Biochemist: This site on a nucleotidyltransferase family protein from Maricaulis mixes acidic side chains, exposed backbone and aromatic rings. How does a 68-residue minibinder cover the greasy parts while compensating the polar groups for the water they lose?

The target is: MIEAVLADPLAVRALEGARRLDLPDHALMAGALYKAVWNALTGRPPGYGVSDYDLAYFDASDLSWEAEDRVIRRARPVFEDMPVPVEVCNQARVHLWFNEKYGTNRLPLRNTEDALRHFASLTHAVALRLDRDGKPDLLAPLGLDAVFSRTIRPVEGVSNPDGWNRKCDSQKQLWPELDFVRA

The starting binder is: MVDVEKVKKELVDILIKNINDEIEEDEFIEENIKIGMEYKDNKEIKEFVRELFRERSEIKGLGYSPYI

A model of the two together, with the target as the first chain:
């Protein structure tokens, strides 16, 4: 997995930019990792099908949207040269917008790794950061088996099944040889 | 001198084609990155390319990926 992610020059730029930004408990998550694995498994070039990079961080000291917006603005010049967006999101705020949008009762996350345990698929539950020495630090609290599977499944009781199905339809265009199980 | 409005129109035309299923996801992503790299020294065009990636995701309801 790490080798597949590091083969994508844009993923490397995102990881290095994230390391310089040094947001608390930061990691590049989900699509930047599992799509890199899919590209390696299907013989596609590094970076194929990656339309954004998700940069997580965790800071519970100020949960206001204004505090997150200040972090987003601080990150903007770091990723100014990226040809696709780098989306910066405070995992400490997820329950605030998720519960409102989907009518759920999720508790506050405890850290960035805790966020991975609540993703819509085991395939998505991966993240990567560079440590102070520039060495890869992989987060895979639910393991790697699903990431290397050719069958992509939603968790039971996914909060937004229509959104999952739209994601399946979009990703099927990019990787028609993979099996996306509808919710 | 770069004709920013002409480039923006080209980018919008690519988005409309993708939304209308005239071009698929791989072609949309590839063309937007190509134009963004061609005009990498133009701040306004770079930001517009990134905004179109976000707008496409919103229109298609692809939204917040990890928690869908």

Structural biologist: We can follow that through substitutions, comparing each trial with the parent, the best design so far. All structures and binding outcomes here are computed predictions, not measurements.

Biochemist: What does Pro66Tyr do in the binder's C-terminal loop?

Structural biologist: It is predicted to weaken binding. Proline rests against target Phe119 and makes a backbone hydrogen bond with Ala120. Tyrosine keeps both, reaches target Met29 and Ala30, and hydrogen-bonds to Asp54, so the contacts don't explain the loss.

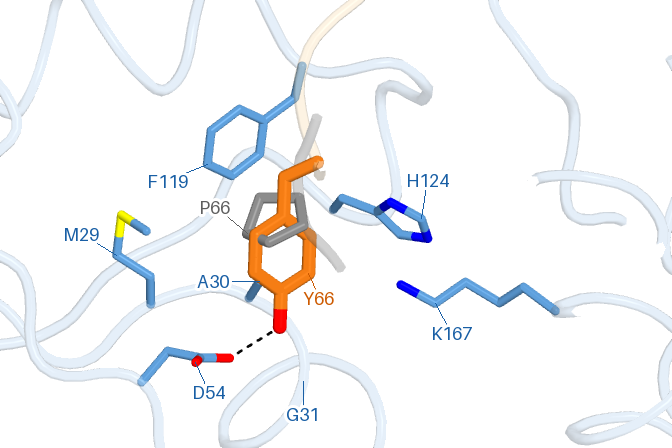
Pro66Tyr near target Asp54 and Phe119, with the old side chain gray, the new one orange and target residues blue. Here and below, any dashes link polar atoms that lie close in one sampled model; the text follows the consensus of the predictions, so the two can differ.

Biochemist: And Arg54Leu, Ser65Ile and Tyr67Arg together?

Structural biologist: A large predicted loss, with no reliable placement of the binder. In the parent, Arg54 forms a salt bridge with target Glu87, Ser65 grazes target Lys167, and Tyr67 lies among target aromatics including Trp97, Phe98 and Phe119. Removing the bridge or putting charge among those rings could be costly, but the effects can't be separated.

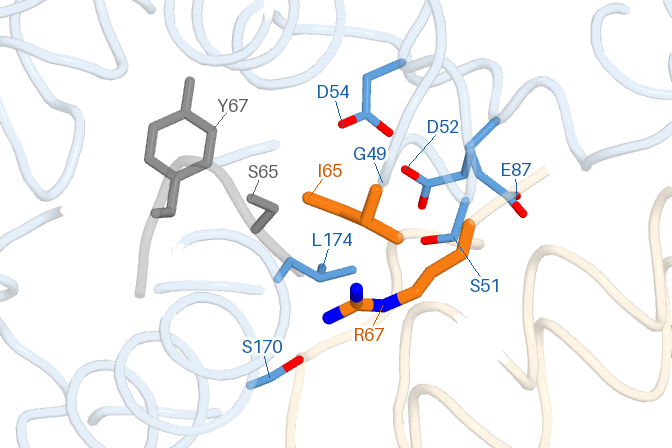
Tyr67Arg and Ser65Ile laid onto the parent's pose, with target Ser51, Asp52, Asp54 and Glu87.

Biochemist: What about Arg50Lys, in the binder's third helix?

Structural biologist: That is predicted to strengthen binding, and it becomes the parent. Arginine hydrogen-bonds to the backbone of target Glu80 and Met82. Lysine adds the backbone of Phe79 while still lying against Val84 and Pro85. Its compact ammonium group may fit this cluster of carbonyls better than a flat guanidinium does.

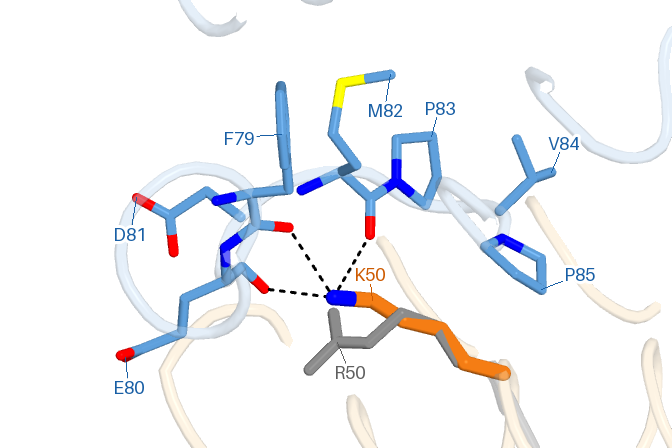
Arg50Lys beside target Phe79, Glu80 and Met82.

Biochemist: How do Asp26Glu, Ser57Lys and Tyr64Arg fare?

Structural biologist: They give a predicted gain and are all carried forward. Binder position 26 stays against target Tyr48, and neither residue at 64 has a steady partner. Lys57, on the third helix, makes a salt bridge to target Asp52 where serine had no lasting contact. That pairing is a plausible cause, though it isn't isolated.

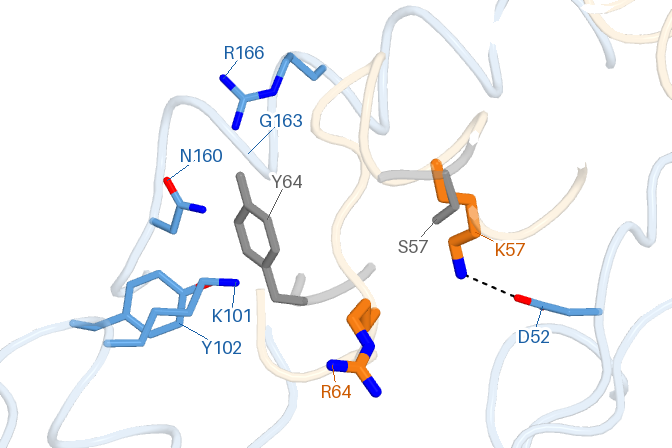
Tyr64Arg and Ser57Lys with target Asp52, Lys101 and Arg166.

Biochemist: What comes of Met1Gly, Leu52Met, Glu55Leu and Lys60Arg?

Structural biologist: The set is predicted to boost binding, making a new parent. Binder positions 1, 52 and 55 have no steady target contact before or after, and either residue at 60 only brushes target Arg166. The contacts leave this gain unexplained.

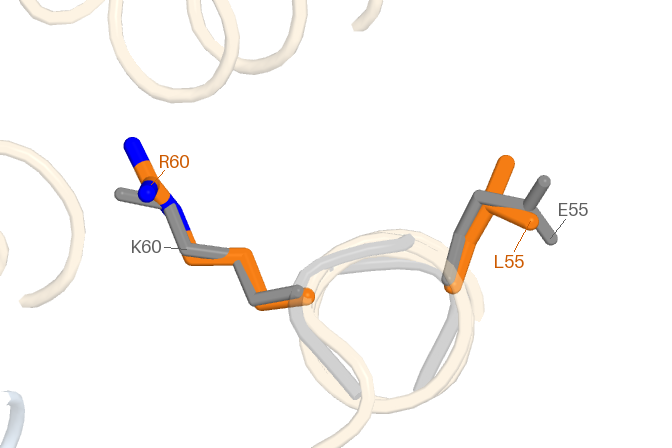
Lys60Arg and Glu55Leu, with no target residue near enough to draw.

Biochemist: Suppose we combine Glu26His, Lys50Arg, Arg64Tyr and Pro66Tyr?

Structural biologist: Predicted binding is about level, so the parent stays. His26 keeps target Tyr48, Arg50 loses the bond to target Phe79, and Tyr66 gains one to target Asp54. Binder position 64, which by now touches target Trp97, switches to Lys101. Arginine at 50 and tyrosine at 66 each fared worse in single comparisons, so their cost seems to depend on context.

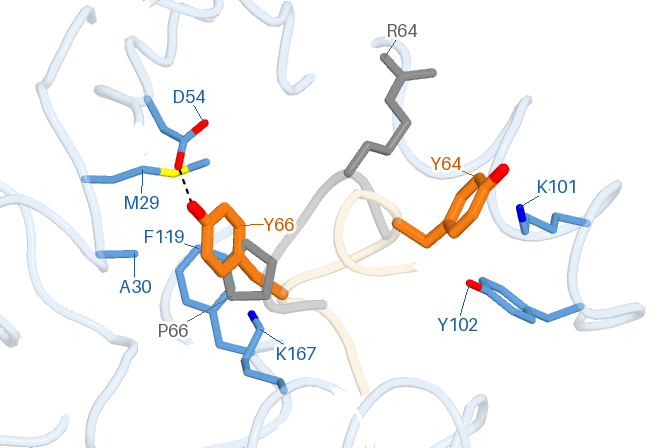
Pro66Tyr and Arg64Tyr near target Asp54, Lys101 and Phe119.

Biochemist: And Glu24Leu, Glu47Lys, Phe53Ile and Pro66Ile?

Structural biologist: They are predicted to diminish binding sharply, leaving no trustworthy bound structure. The parent's Phe53 covers target Ser51, Val84 and Pro85, which isoleucine may do poorly. Its Glu47 lies against target Arg76, where lysine could be repelled. Either might contribute, as might the loop substitutions at 24 and 66.

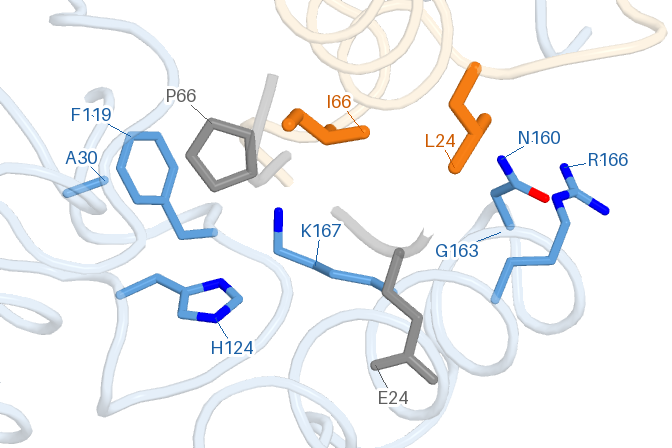
Pro66Ile and Glu24Leu, with target Ala30, Phe119 and Arg166.

Biochemist: What happens with Ile29Val, Lys50Arg and Lys57Glu?

Structural biologist: The predicted loss is large, and the binder's position becomes uncertain. Glu57 would put an acid where lysine paired with target Asp52. Valine also shortens a second-helix side chain that meets target Gly49 and Ser51, and Arg50 alters the group facing the target backbone. Charge reversal is my suspect, but that is an inference.

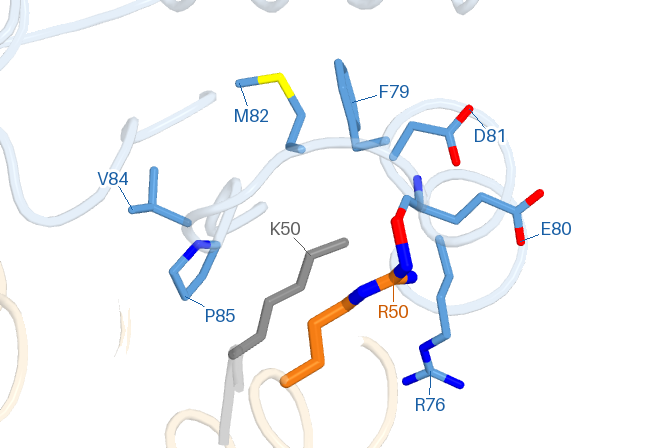
Lys50Arg with target Phe79, Glu80 and Met82.

Biochemist: How about Pro66His alone?

Structural biologist: No real change is predicted, and proline stays. Histidine keeps target Phe119 and the Ala120 backbone bond, trading contact with Ala30 for a hydrogen bond to Asp54. As with tyrosine, reaching that acid brings no evident benefit, perhaps because the bond only repays the cost of displacing water.

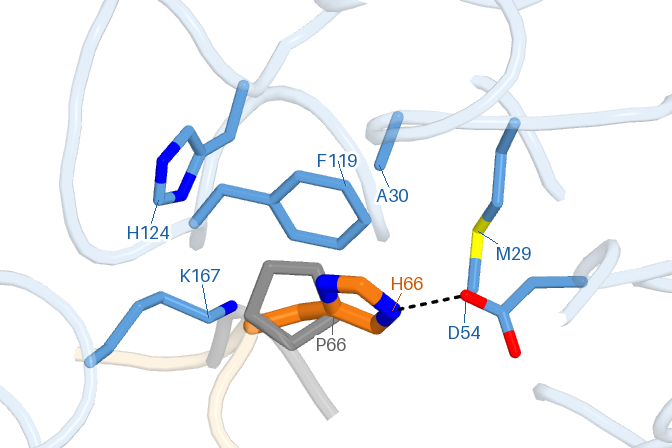
Pro66His near target Ala30, Asp54 and Phe119.

Biochemist: And Ile68Val, at the binder's C-terminus?

Structural biologist: Binding is predicted to stay much the same, so it isn't kept. Isoleucine only skims target Ala120, Val158 and Ser159, whereas valine settles against Gly163, Trp164 and Lys167. The chain end may have several comparable resting places.

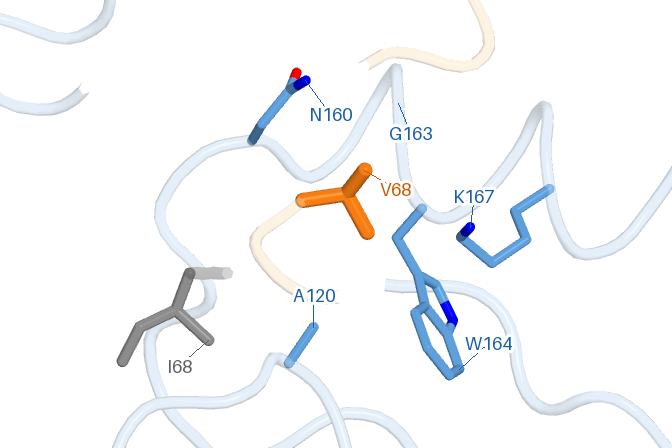
Ile68Val near target Gly163, Trp164 and Lys167, with the parent laid onto the new pose.

Biochemist: What does Tyr67Gly do?

Structural biologist: It leaves predicted binding about unchanged, and the parent stands. Tyrosine hydrogen-bonds to target Gln91 and contacts Val94, Trp97, Phe98 and Phe119. With the ring gone, Gly67 makes a backbone bond to target Ala120, and binder Ile68 moves against target Trp97 and Phe98. The tail appears to compensate by rearranging, so a side chain with many contacts can still be dispensable.

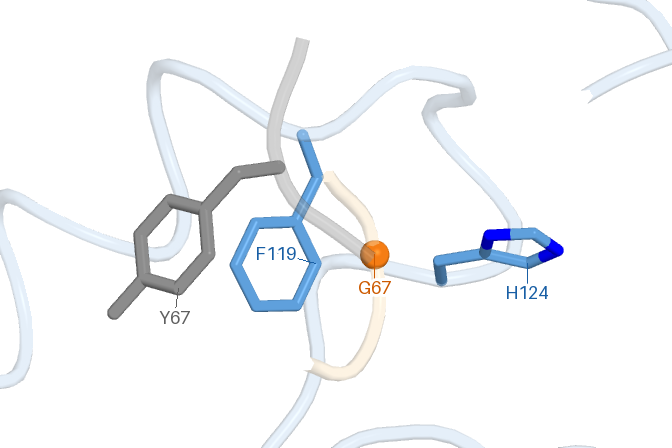
Tyr67Gly with target Phe119 and His124, the parent laid onto the new pose.

Biochemist: What about Glu26Asp, Lys50Arg and Pro66Tyr?

Structural biologist: That trial is predicted to weaken binding greatly. The binder shifts: Asp26 leaves target Tyr48, and Arg50 loses target Val84, Pro85 and the Glu80 backbone, although Tyr66 holds on to target Ala120. Binder Glu25 also loses its hydrogen bond to target Ser170, and binder Glu47 approaches the like-charged target Glu80. The same substitutions at 50 and 66 were tolerated alongside His26 and Tyr64, which points to the combination.

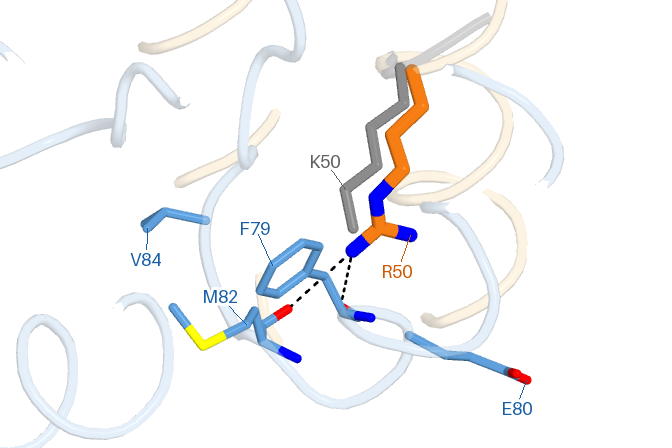
Lys50Arg near target Phe79, Glu80, Met82 and Val84, with the parent laid onto the new pose.

Biochemist: And Arg54His, in the third helix?

Structural biologist: A predicted loss. Both residues touch target Pro85 and Glu87, but the salt bridge to Glu87 becomes a hydrogen bond. Histidine is shorter and mostly neutral, which suggests that arginine's charge and reach matter here.

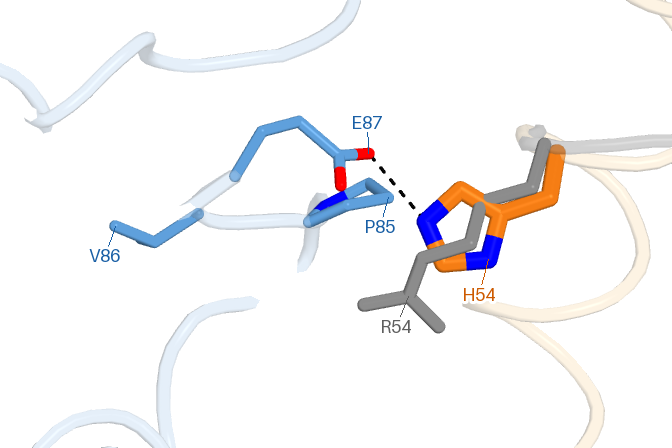
Arg54His beside target Pro85, Val86 and Glu87.

Biochemist: How do Glu26Leu, Ile29Leu, Arg54Ala and Ile68Thr compare with the parent?

Structural biologist: They are predicted to diminish binding substantially. Ala54 no longer reaches target Pro85 or Glu87, and binder Ile33 loses target Pro83. Both leucines retain their positions' contacts, while Thr68 touches the target only lightly. Losing the salt bridge fits the histidine result, though the other substitutions may contribute.

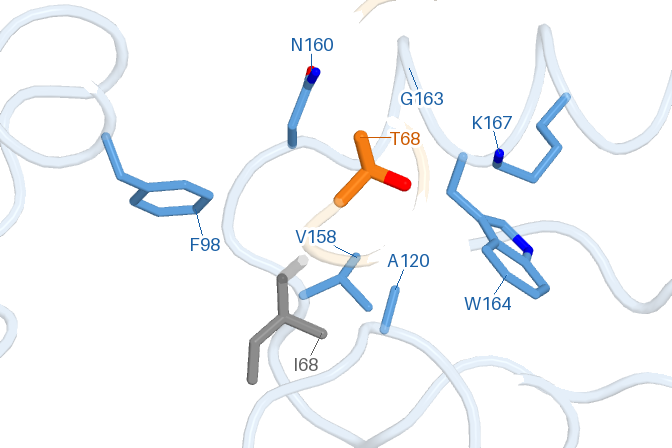
Ile68Thr with target Ala120, Val158, Gly163 and Trp164.

Biochemist: And Glu26Leu by itself?

Structural biologist: It is predicted to be roughly neutral and isn't adopted. Leucine keeps target Tyr48 and adds Leu174, so this second-helix position seems not to need a charge. This substitution alone doesn't account for the previous loss.

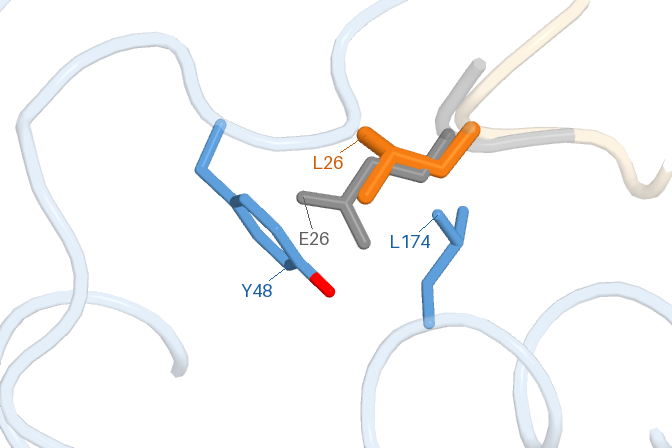
Glu26Leu beside target Tyr48 and Leu174.

Biochemist: Which design comes out best overall?

Structural biologist: The one carrying Met1Gly, Asp26Glu, Arg50Lys, Leu52Met, Glu55Leu, Ser57Lys, Lys60Arg and Tyr64Arg. It is predicted to bind far better than the start, with a confidently modelled interface.

Its sequence is: GVDVEKVKKELVDILIKNINDEIEEEEFIEENIKIGMEYKDNKEIKEFVKEMFRLRKEIRGLGRSPYI

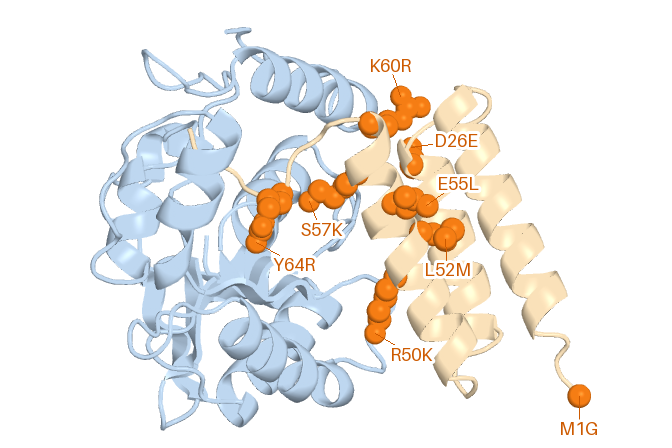
The final complex, with the target pale blue, the binder pale orange and side chains that differ from the start as orange spheres.

Biochemist: So what does this target want from a binder?

Structural biologist: The predictions favor positive side chains along the binder's third helix: lysine at 50 for the backbone of target Phe79, Glu80 and Met82, arginine at 54 for target Glu87, and probably lysine at 57 for target Asp52. Binder Phe53, Ile29 and Ile33 supply nonpolar contact, Lys46 pairs with target Glu80 and Asp81, and Glu25 hydrogen-bonds to target Ser170, though no trial isolates these roles.

Binder position 26 accepts glutamate or leucine against target Tyr48. The tail bonds to the backbone of target Ala120 and tolerates histidine at 66, glycine at 67 or valine at 68. The predictions argue against removing the charge at 54 and, less certainly, against an acid at 57 or a smaller residue at 53. Arginine at 50 and tyrosine at 66 are also best avoided, especially together with aspartate at 26.